# Reading a Ferredoxin Surface Through an Antibody Fv

The binder covers a patch of ferredoxin, from Actinomycetota, where an acidic loop, a greasy ridge and a short helix lie side by side. The structures and the binding changes alike are computed by a model that scores predicted interfaces; none is measured.

Target, ferredoxin: MMQIRTEGEDWVSLIVDEDRCIGIGQCELLEPEVFQLGDEDAISRVVDGAGLPRARALEVADRCPSSAISVAE

Starting Fv, heavy and light chains: VH: QVQLQESGPGLVAPSQSLSITCTVSGFSLTARNINWVRQPPGKGLEWLGMITSKGDTYYNSALKSRLSISKDNSKSQVFLKMNSLHTDDTARYYCARMRLLSFDYWGQGTTVTVSS VL: DIVLTQSPASLSASVGETVTITCRASGNIRYDPAWYQQKQGKSPQLLVYYADRLADGVPSRFSGSGSGTQYSLKINSLQPDDFGSYYCQHYEGDLFTFGGGTKLEIK

Folding the sequences together gives this model.
Amino acid sequence: MMQIRTEGEDWVSLIVDEDRCIGIGQCELLEPEVFQLGDEDAISRVVDGAGLPRARALEVADRCPSSAISVAE
Amino acid sequence: QVQLQESGPGLVAPSQSLSITCTVSGFSLTARNINWVRQPPGKGLEWLGMITSKGDTYYNSALKSRLSISKDNSKSQVFLKMNSLHTDDTARYYCARMRLLSFDYWGQGTTVTVSS
Amino acid sequence: DIVLTQSPASLSASVGETVTITCRASGNIRYDPAWYQQKQGKSPQLLVYYADRLADGVPSRFSGSGSGTQYSLKINSLQPDDFGSYYCQHYEGDLFTFGGGTKLEIK
């Protein structure tokens, strides 16, 4: 389910460091409309145009086991 | 038709090394992580280690000094090697494919007996 | 290291009963666990992933739940094909760990 941007909420984009990604799929499990594991390489990638409220983005980044996810400002 | 199949030596003497091959089909080893799990007779499952799509390896900390996992992507094969075998290493050995923090496909397993 | 304690170790039940199997972690886990069924002489099969998501092809009488340190697998209206062993599994610190297992036997 895509996260809907709400008025006045700090919305951010996300970056996945592909070199750090180990392909366990935690980010896709947490936010399947934002992150998708690659079919050919098991690398999590951000769907074009997708983002999250800042608080949720920081939570998702914190729960990444290889610290592969960061907030893009 | 995702399939995994283990092939191993059957009987191995103590102090020798174990080598098991997992042959996969229906997906590429560059696309998914592979895990090794063993099960001694009448006992539960014990995770041994993982090799990622990129080739990085992770091992059960209690067994790390004796384990080595490698793969050949072009042959669709993953290899488990265990050194310095004891009779306690007698078990059925499985390889399994990982997706989304879980093992979605398993091989049928191969039994290895460590005995004189 | 987080230890998973699975209970009960064995359980006898009749066809048609509802049973619950529990997996308790020694500390809070960040990665919700999976559940596997292993029938006698067969390989394990995935039932539930990420605590409460049902794997493809698994009957809806199976369900997972839980959060924090306690997670459960519930089997409603047991069928003859449900008897076997059940394992929880978690991921932490780049390592996977299985629970000790629950043997579900026909009464």

Residues are numbered sequentially along each chain. On the target, the loop from Glu18 to Gly25 runs through the middle of the patch, with Ile22 and Ile24 as its greasy points. Gln26, Glu28, Leu29 and Leu30 form the helix beside it. Asp39, Glu40 and Asp41 make an acidic edge facing the heavy chain, while Asp62, Arg63 and Pro65 face the light chain. Each design below is compared with the reference, the best design so far.

## 1. Heavy 58 and 100, light 53

What happens with heavy Tyr58Phe + heavy Leu100Ile + light Arg53Tyr? In the starting design, heavy Tyr58 (CDR-H2) only grazes target Ile22. Heavy Leu100 (CDR-H3) packs against Gly25, Glu28 and Leu29. Light Arg53 (CDR-L2) packs on Leu29 and its side chain hydrogen-bonds to that residue's backbone.

Result: The modelled interface deteriorates, and the reference stays. The model cannot place the new side chains reliably, so there are no new contacts to read. Isoleucine branches nearer the backbone than leucine, which may spoil the fit at 100, but three substitutions share this outcome.

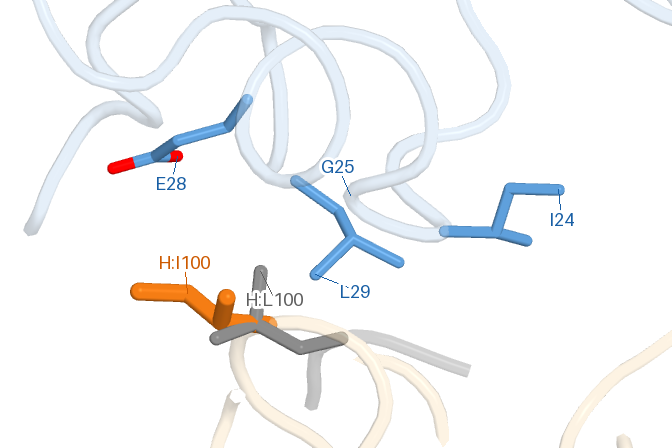
Heavy Leu100Ile near target Ile24, Gly25, Glu28 and Leu29, with the old side chain gray, the new one orange and the target's residues blue. Throughout, dashed lines are the polar contacts of just the one model drawn; the text goes by what most predictions agree on, which may be fewer bonds.

## 2. Heavy 100 and 101, light 50

How does the patch take heavy Leu100Ile + heavy Leu101Asp + light Tyr50Lys? Heavy Leu101 (CDR-H3) packs on target Ile24 and Leu29, and pairs backbone to backbone with Ile24. Light Tyr50 (CDR-L2) packs on Gln26 and Leu29 and hydrogen-bonds to Gln26. Heavy Leu100 sits as before.

Result: The combination is predicted to be harmful, so the reference is unchanged. Again no new pose is reliable. A likely problem is aspartate's charge facing the greasy Ile24 and Leu29, though the substitutions cannot be separated.

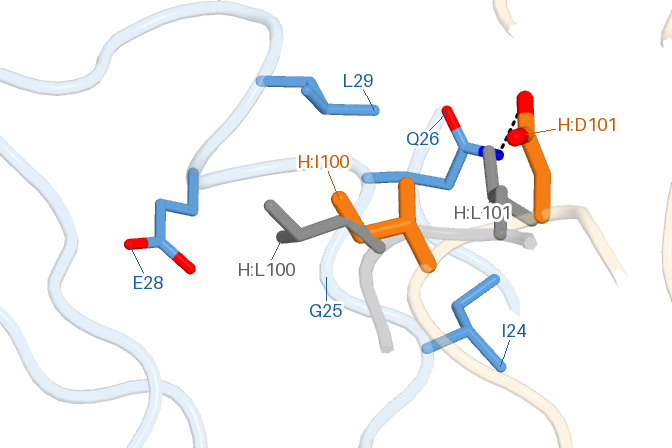
Heavy Leu100Ile and Leu101Asp near target Ile24, Gly25, Gln26, Glu28 and Leu29.

## 3. Heavy 52 and 100, light 53

What of heavy Thr52Ser + heavy Leu100Ile + light Arg53Ser? Heavy Thr52 (CDR-H2) merely brushes target Ile22. Heavy Leu100 and light Arg53 hold the contacts described in the first design.

Result: This is expected to reduce affinity, and the reference stays. The new placements are too uncertain to interpret. Serine is much shorter than arginine, so it probably covers less of Leu29, but no single change can be blamed.

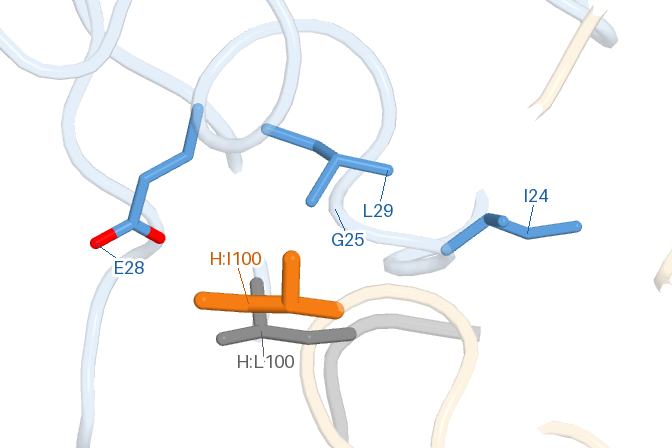
Heavy Leu100Ile near target Ile24, Gly25, Glu28 and Leu29.

## 4. Heavy 31, light 30 and 50

Can the interface absorb heavy Ala31Asp + light Arg30Thr + light Tyr50Gln? Heavy Ala31 (CDR-H1) packs on target Glu40. Light Arg30 (CDR-L1) forms a salt bridge with Asp62, its side chain also bonds to Asp62's backbone, its own backbone bonds to Gln26 and Arg63, and it packs on Arg63. Light Tyr50 touches Gln26 and Leu29.

Result: The substitutions are expected to hurt, and none is kept. No dependable pose emerges. Charge offers a plausible reason: an acid arrives near Glu40 while a positive partner for Asp62 disappears.

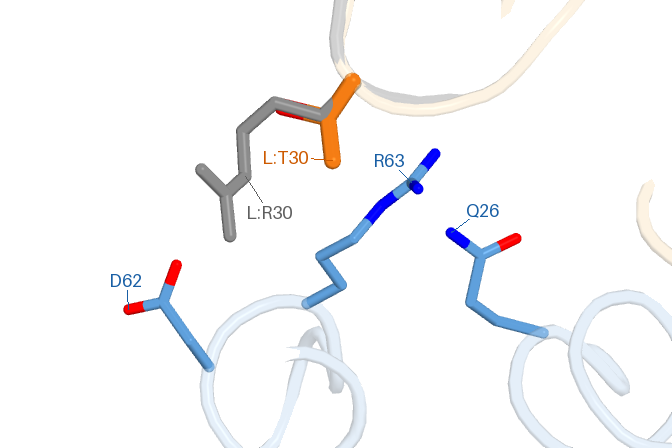
Light Arg30Thr near target Gln26, Asp62 and Arg63, with the variant laid onto the earlier design's pose.

## 5. Light 31

What does light Tyr31Val do on its own? Light Tyr31 (CDR-L1) packs on target Gln26 and Pro65, and its side chain hydrogen-bonds to the backbone of Arg63.

Result: The modelled interface deteriorates, so tyrosine remains in the reference. Valine's pose is uncertain, but it is smaller and has no polar group in its side chain, so it likely gives up both the hydrogen bond and some packing.

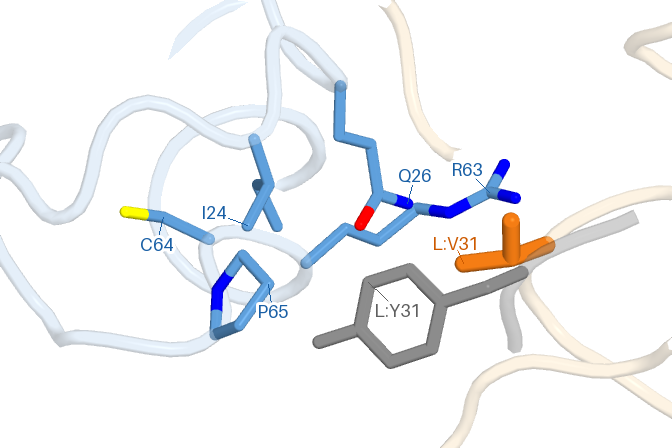
Light Tyr31Val near target Ile24, Gln26, Arg63, Cys64 and Pro65.

## 6. Heavy 31, 52 and 58

What do heavy Ala31Gly + heavy Thr52Ile + heavy Tyr58Phe do together? Heavy Ala31 packs on target Glu40, while Thr52 and Tyr58 both only skim Ile22.

Result: The set is predicted to be helpful and becomes the new reference. Ile52 now packs on Ile22, Gly31 lies loosely along Gly38 to Ala42, and Phe58 has no steady contact. Heavy Thr30 gains a side-chain hydrogen bond to the backbone of Glu40. Greasy Ile52 meeting greasy Ile22 probably contributes, though the three are not separated.

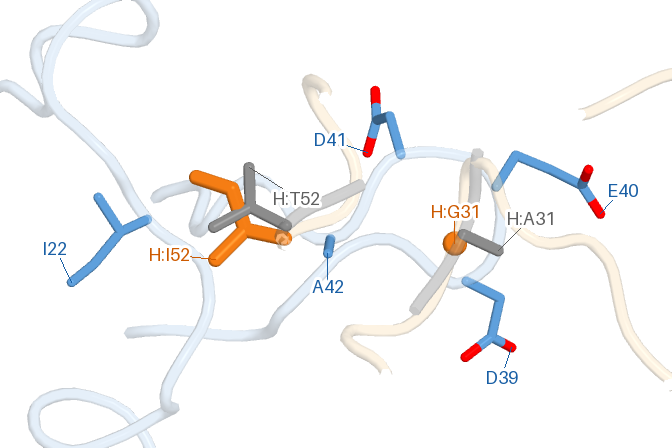
Heavy Ala31Gly and Thr52Ile near target Ile22, Asp39, Glu40, Asp41 and Ala42.

## 7. Heavy 99

Does the interface need heavy Arg99, or will heavy Arg99Ser do? Arg99 (CDR-H3) forms a salt bridge with target Glu28.

Result: The substitution is predicted to be harmless, neither gain nor loss, and the reference keeps arginine. Ser99 just grazes Ile24. Heavy Arg32 also loses its salt bridge with Asp39, while heavy Leu100 adds packing on Leu37. That extra greasy contact may offset the lost charge pairs.

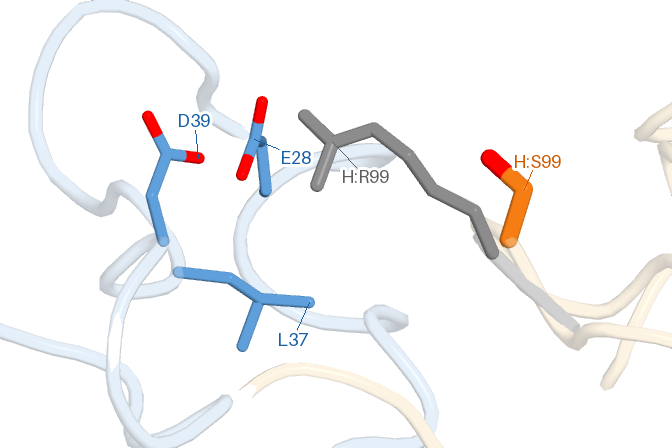
Heavy Arg99Ser near target Glu28, Leu37 and Asp39.

## 8. Light 32

Can light Asp32Asn matter when Asp32 (CDR-L1) has no steady contact with the target?

Result: It is expected to enhance affinity, and Asn32 joins the reference. The new residue does not touch the target steadily either. Elsewhere, heavy Met50 begins to pack on Ile24, while light Arg30 stops packing on Arg63. These contacts do not explain the gain.

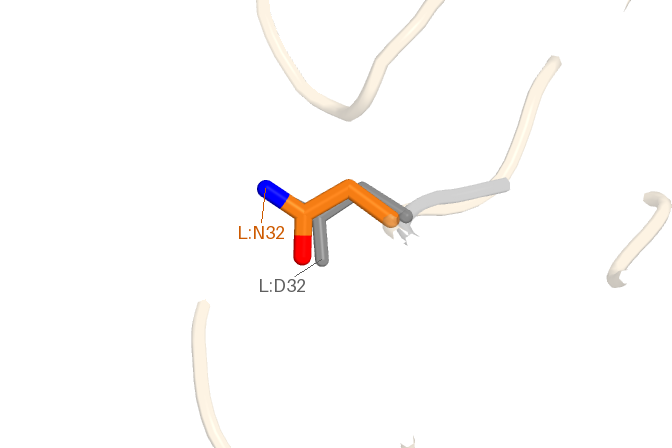
Light Asp32Asn, with no target residue close enough to be drawn.

## 9. Heavy 32, 53 and 98

What follows from heavy Arg32His + heavy Ser53Ala + heavy Met98Leu? Arg32 (CDR-H1) forms a salt bridge with target Asp39. Ser53 (CDR-H2) lightly touches Asp41 and Ala42, and Met98 (CDR-H3) packs on Ile24.

Result: The combination is predicted to be harmful, and the reference stands. Leu98 still packs on Ile24 and Ala53 keeps its light touch, but His32 only skims Asp39 and Ala42. The lost charge pair is the clearest change, and so a possible cause, not a proven one.

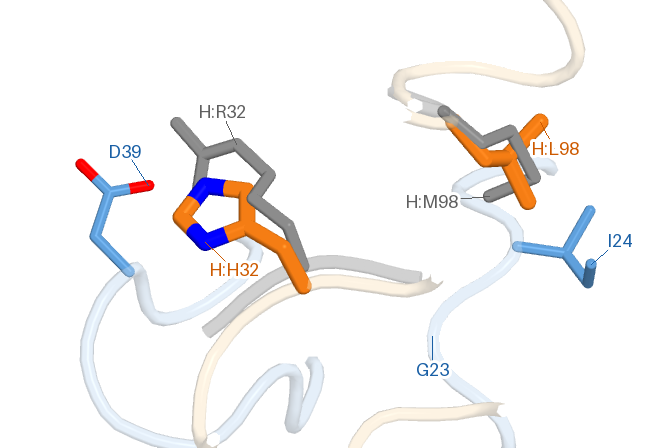
Heavy Arg32His and Met98Leu near target Gly23, Ile24 and Asp39.

## 10. Heavy 56

Is there anything to gain from heavy Asp56Glu? Asp56 (CDR-H2) has no steady contact with the target.

Result: The model expects no real change, so the reference keeps aspartate. Glu56 reaches Ile22 only lightly. It carries the same charge on a slightly longer side chain, and an acid probably gains little from a greasy neighbor.

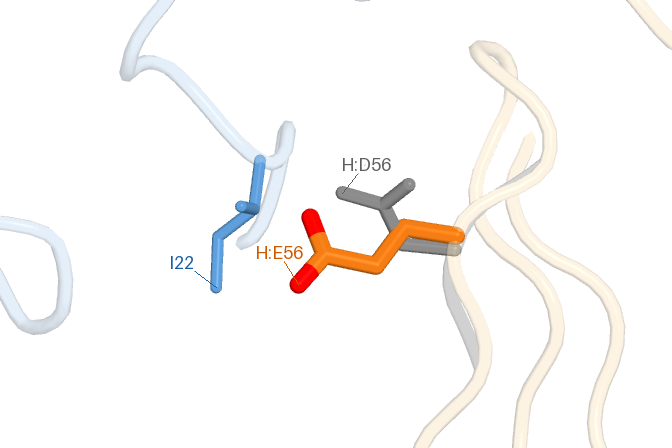
Heavy Asp56Glu near target Ile22.

## 11. Heavy 100

What does heavy Leu100Ile do by itself? In the reference, Leu100 packs on target Gly25, Glu28 and Leu29.

Result: The modelled interface deteriorates severely, and leucine stays. The isoleucine has no reliable pose. The two side chains are equally greasy and equal in size, so their different branching, and hence shape, is the likely reason.

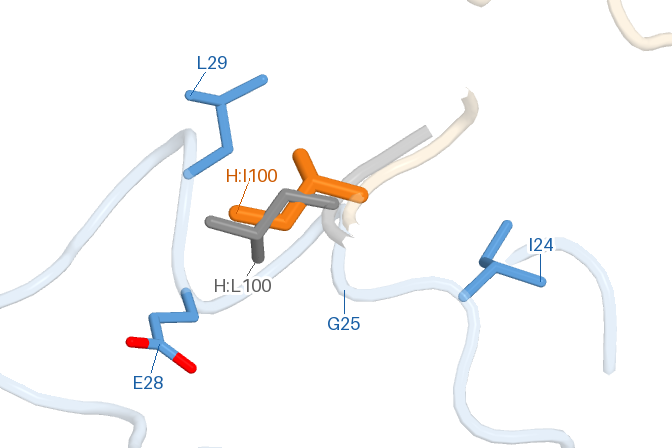
Heavy Leu100Ile near target Ile24, Gly25, Glu28 and Leu29.

## 12. Heavy 98 and 101, light 96

How do heavy Met98Leu + heavy Leu101Thr + light Phe96Trp fare? Met98 packs on target Ile24. Leu101 packs on Ile24 and Leu29 and pairs with Ile24 through the backbone. Light Phe96 (CDR-L3) has no steady contact.

Result: The trio is predicted to be helpful and becomes the reference. Leu98 still packs on Ile24. Thr101 keeps the backbone pairing and packs on Ile24, Gln26 and Leu29. Trp96 now packs on Ile24, and its large aromatic surface may help there, though the credit is shared. Light Tyr50 trades its contacts with Gln26 for packing on Leu30.

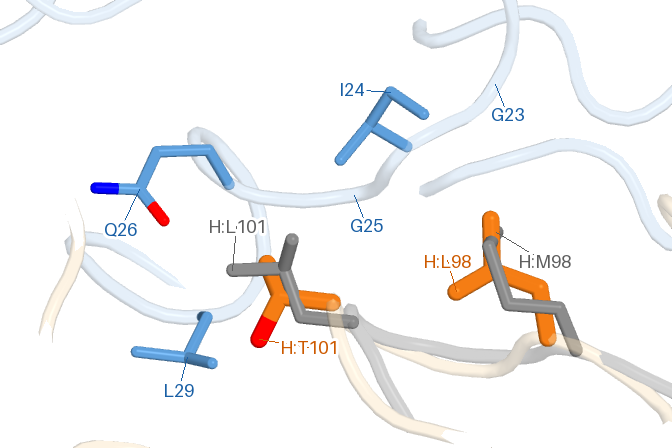
Heavy Leu101Thr and Met98Leu near target Gly23, Ile24, Gly25, Gln26 and Leu29.

## 13. Heavy 31, light 30 and 53

Does more bulk and charge help, as in heavy Gly31Arg + light Arg30Lys + light Arg53Trp? Gly31 lies loosely along the target's acidic edge. Light Arg30 pairs with Asp62 and bonds through its backbone to Arg63. Light Arg53 packs on Leu29 and bonds to its backbone.

Result: The set is expected to hurt badly, and the reference stays. Arg31 gains a salt bridge with Asp39, but heavy Arg32 loses its own, and heavy Arg99 loses Glu28. Lys30 still pairs with Asp62, while Trp53 packs on Leu29 without the hydrogen bond. The new charge seems to replace existing pairing instead of adding to it.

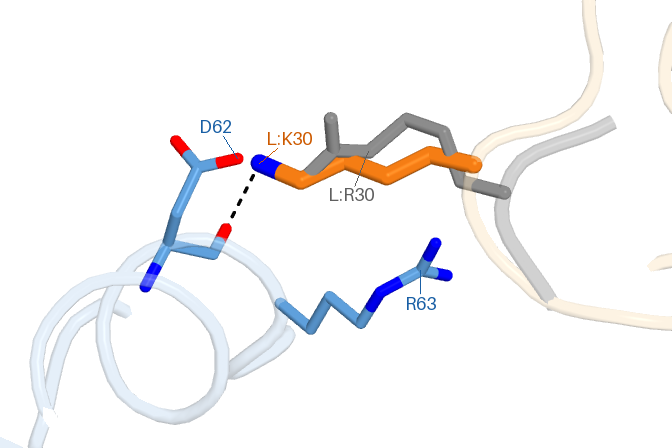
Light Arg30Lys near target Asp62 and Arg63.

## 14. Light 30

Can an aromatic residue stand in here, with light Arg30Tyr alone? Arg30 makes a salt bridge with target Asp62, a side-chain bond to Asp62's backbone, and a backbone bond to Arg63.

Result: The substitution is expected to reduce affinity, so arginine remains in the reference. Tyr30 keeps only a hydrogen bond to Asp62. Being neutral, it cannot replace the salt bridge, which probably accounts for the loss.

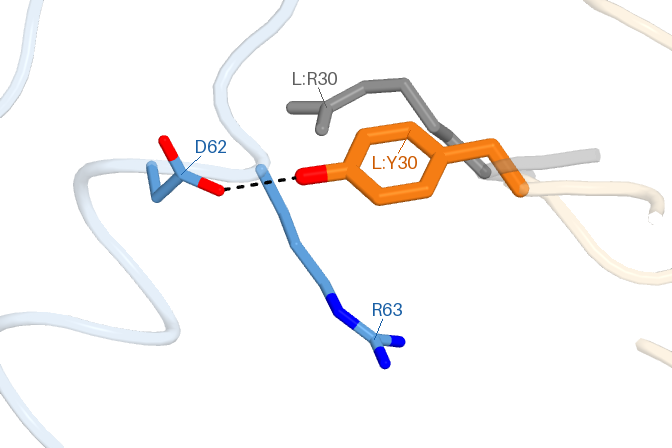
Light Arg30Tyr near target Asp62 and Arg63.

## 15. Heavy 53, light 94 and 95

What comes of heavy Ser53Ala + light Asp94Thr + light Leu95Thr? Ser53 lightly touches target Asp41 and Ala42, Asp94 (CDR-L3) grazes Ile22 and Pro65, and Leu95 beside it has no steady contact.

Result: The modelled interface improves, and this design becomes the reference. Ala53 sits much as serine did, Thr94 grazes Ile22, and Thr95 stays clear. Light Tyr91 gains a hydrogen bond to Gln26, but some packing is lost and light Arg30 comes close to like-charged Arg63. The contacts do not clearly explain the gain.

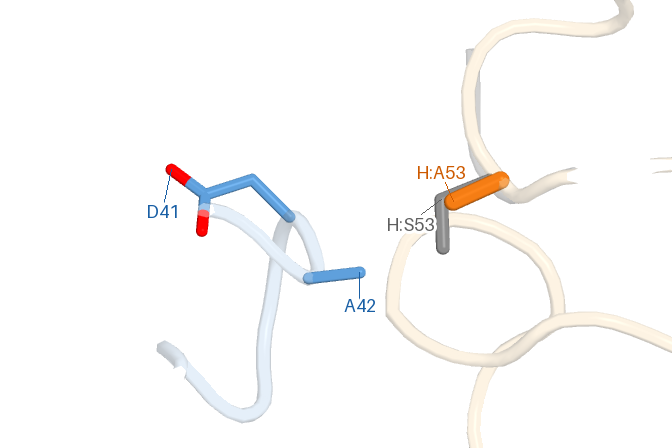
Heavy Ser53Ala near target Asp41 and Ala42.

## 16. Light 31

Would a larger greasy residue serve, with light Tyr31Leu? Tyr31 now packs on target Gln26 and Arg63 and bonds to Arg63's backbone.

Result: It is predicted to be harmful, and the reference keeps tyrosine. Leu31 packs on Gln26 and Leu29 but loses the hydrogen bond, which a purely greasy side chain cannot make. That loss probably outweighs the new packing.

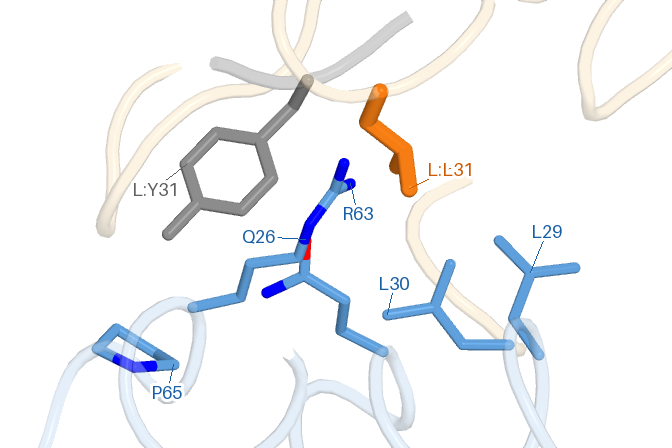
Light Tyr31Leu near target Gln26, Leu29, Leu30, Arg63 and Pro65.

## 17. Heavy 31, 98 and 99

What happens with heavy Gly31Asn + heavy Leu98Ile + heavy Arg99Asn? Gly31 rests loosely on the acidic edge, Leu98 packs on target Ile24, and Arg99 pairs with Glu28.

Result: The combination is expected to hurt badly, and the reference stands. Asn31 gains contacts with Asp39, Glu40 and Asp41, but heavy Arg32 loses its salt bridge with Asp39. Ile98 only skims Ile24, and Asn99 has no steady contact. Weaker greasy packing on Ile24 may contribute, but the causes remain mixed.

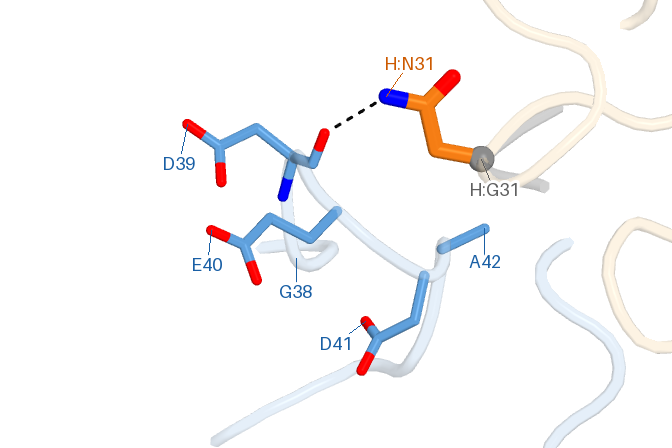
Heavy Gly31Asn near target Gly38, Asp39, Glu40, Asp41 and Ala42.

## The final design

The best design is the one from section 15, predicted to be far better than the start.

Final Fv, heavy and light chains: VH: QVQLQESGPGLVAPSQSLSITCTVSGFSLTGRNINWVRQPPGKGLEWLGMIIAKGDTFYNSALKSRLSISKDNSKSQVFLKMNSLHTDDTARYYCARLRLTSFDYWGQGTTVTVSS VL: DIVLTQSPASLSASVGETVTITCRASGNIRYNPAWYQQKQGKSPQLLVYYADRLADGVPSRFSGSGSGTQYSLKINSLQPDDFGSYYCQHYEGTTWTFGGGTKLEIK

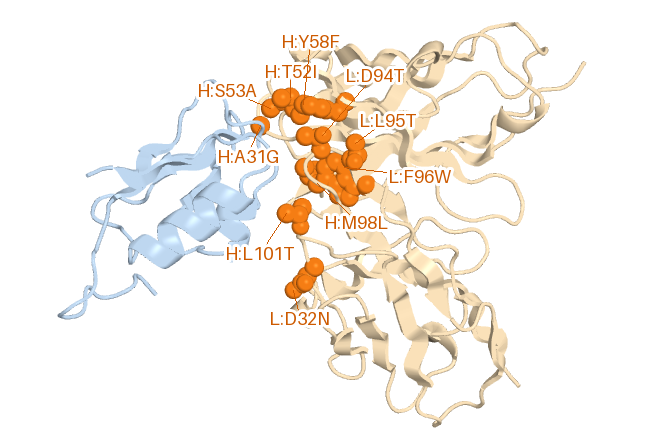
The whole final complex, with the target pale blue, the binder pale orange, and the side chains that differ from the start as orange spheres.

## What this target wants from a binder

The predictions favor a greasy center framed by polar and charged contacts. The firmest lesson is heavy Leu100: isoleucine alone is severely harmful there, so keep the leucine. Light Tyr31 should stay a tyrosine, able to pack and hydrogen-bond, since valine and leucine each hurt alone. Light Arg30 suits Asp62; tyrosine alone is worse, while threonine and lysine appear only in losing combinations.

Around Ile22 and Ile24, greasy or aromatic side chains look suitable: heavy Ile52, heavy Leu98 and light Trp96 all arrive in improving combinations, though none is isolated. Heavy 101 accepts threonine in one of these, while aspartate appears only in a losing one. Light Arg53 and Tyr50 are best left alone, as every set that changes them loses.

At the acidic edge, a small heavy Gly31 beside Arg32 is the safer choice, because aspartate, arginine and asparagine at 31 all come in losing sets. Heavy Arg99 is less critical: serine alone is harmless. Heavy Lys54, whose side chain bonds to the backbone of Glu18, Asp19 and Cys21, is never varied, so its importance is untested. Finally, light Asp32Asn helps without touching the target, a reminder that contacts do not explain every predicted gain.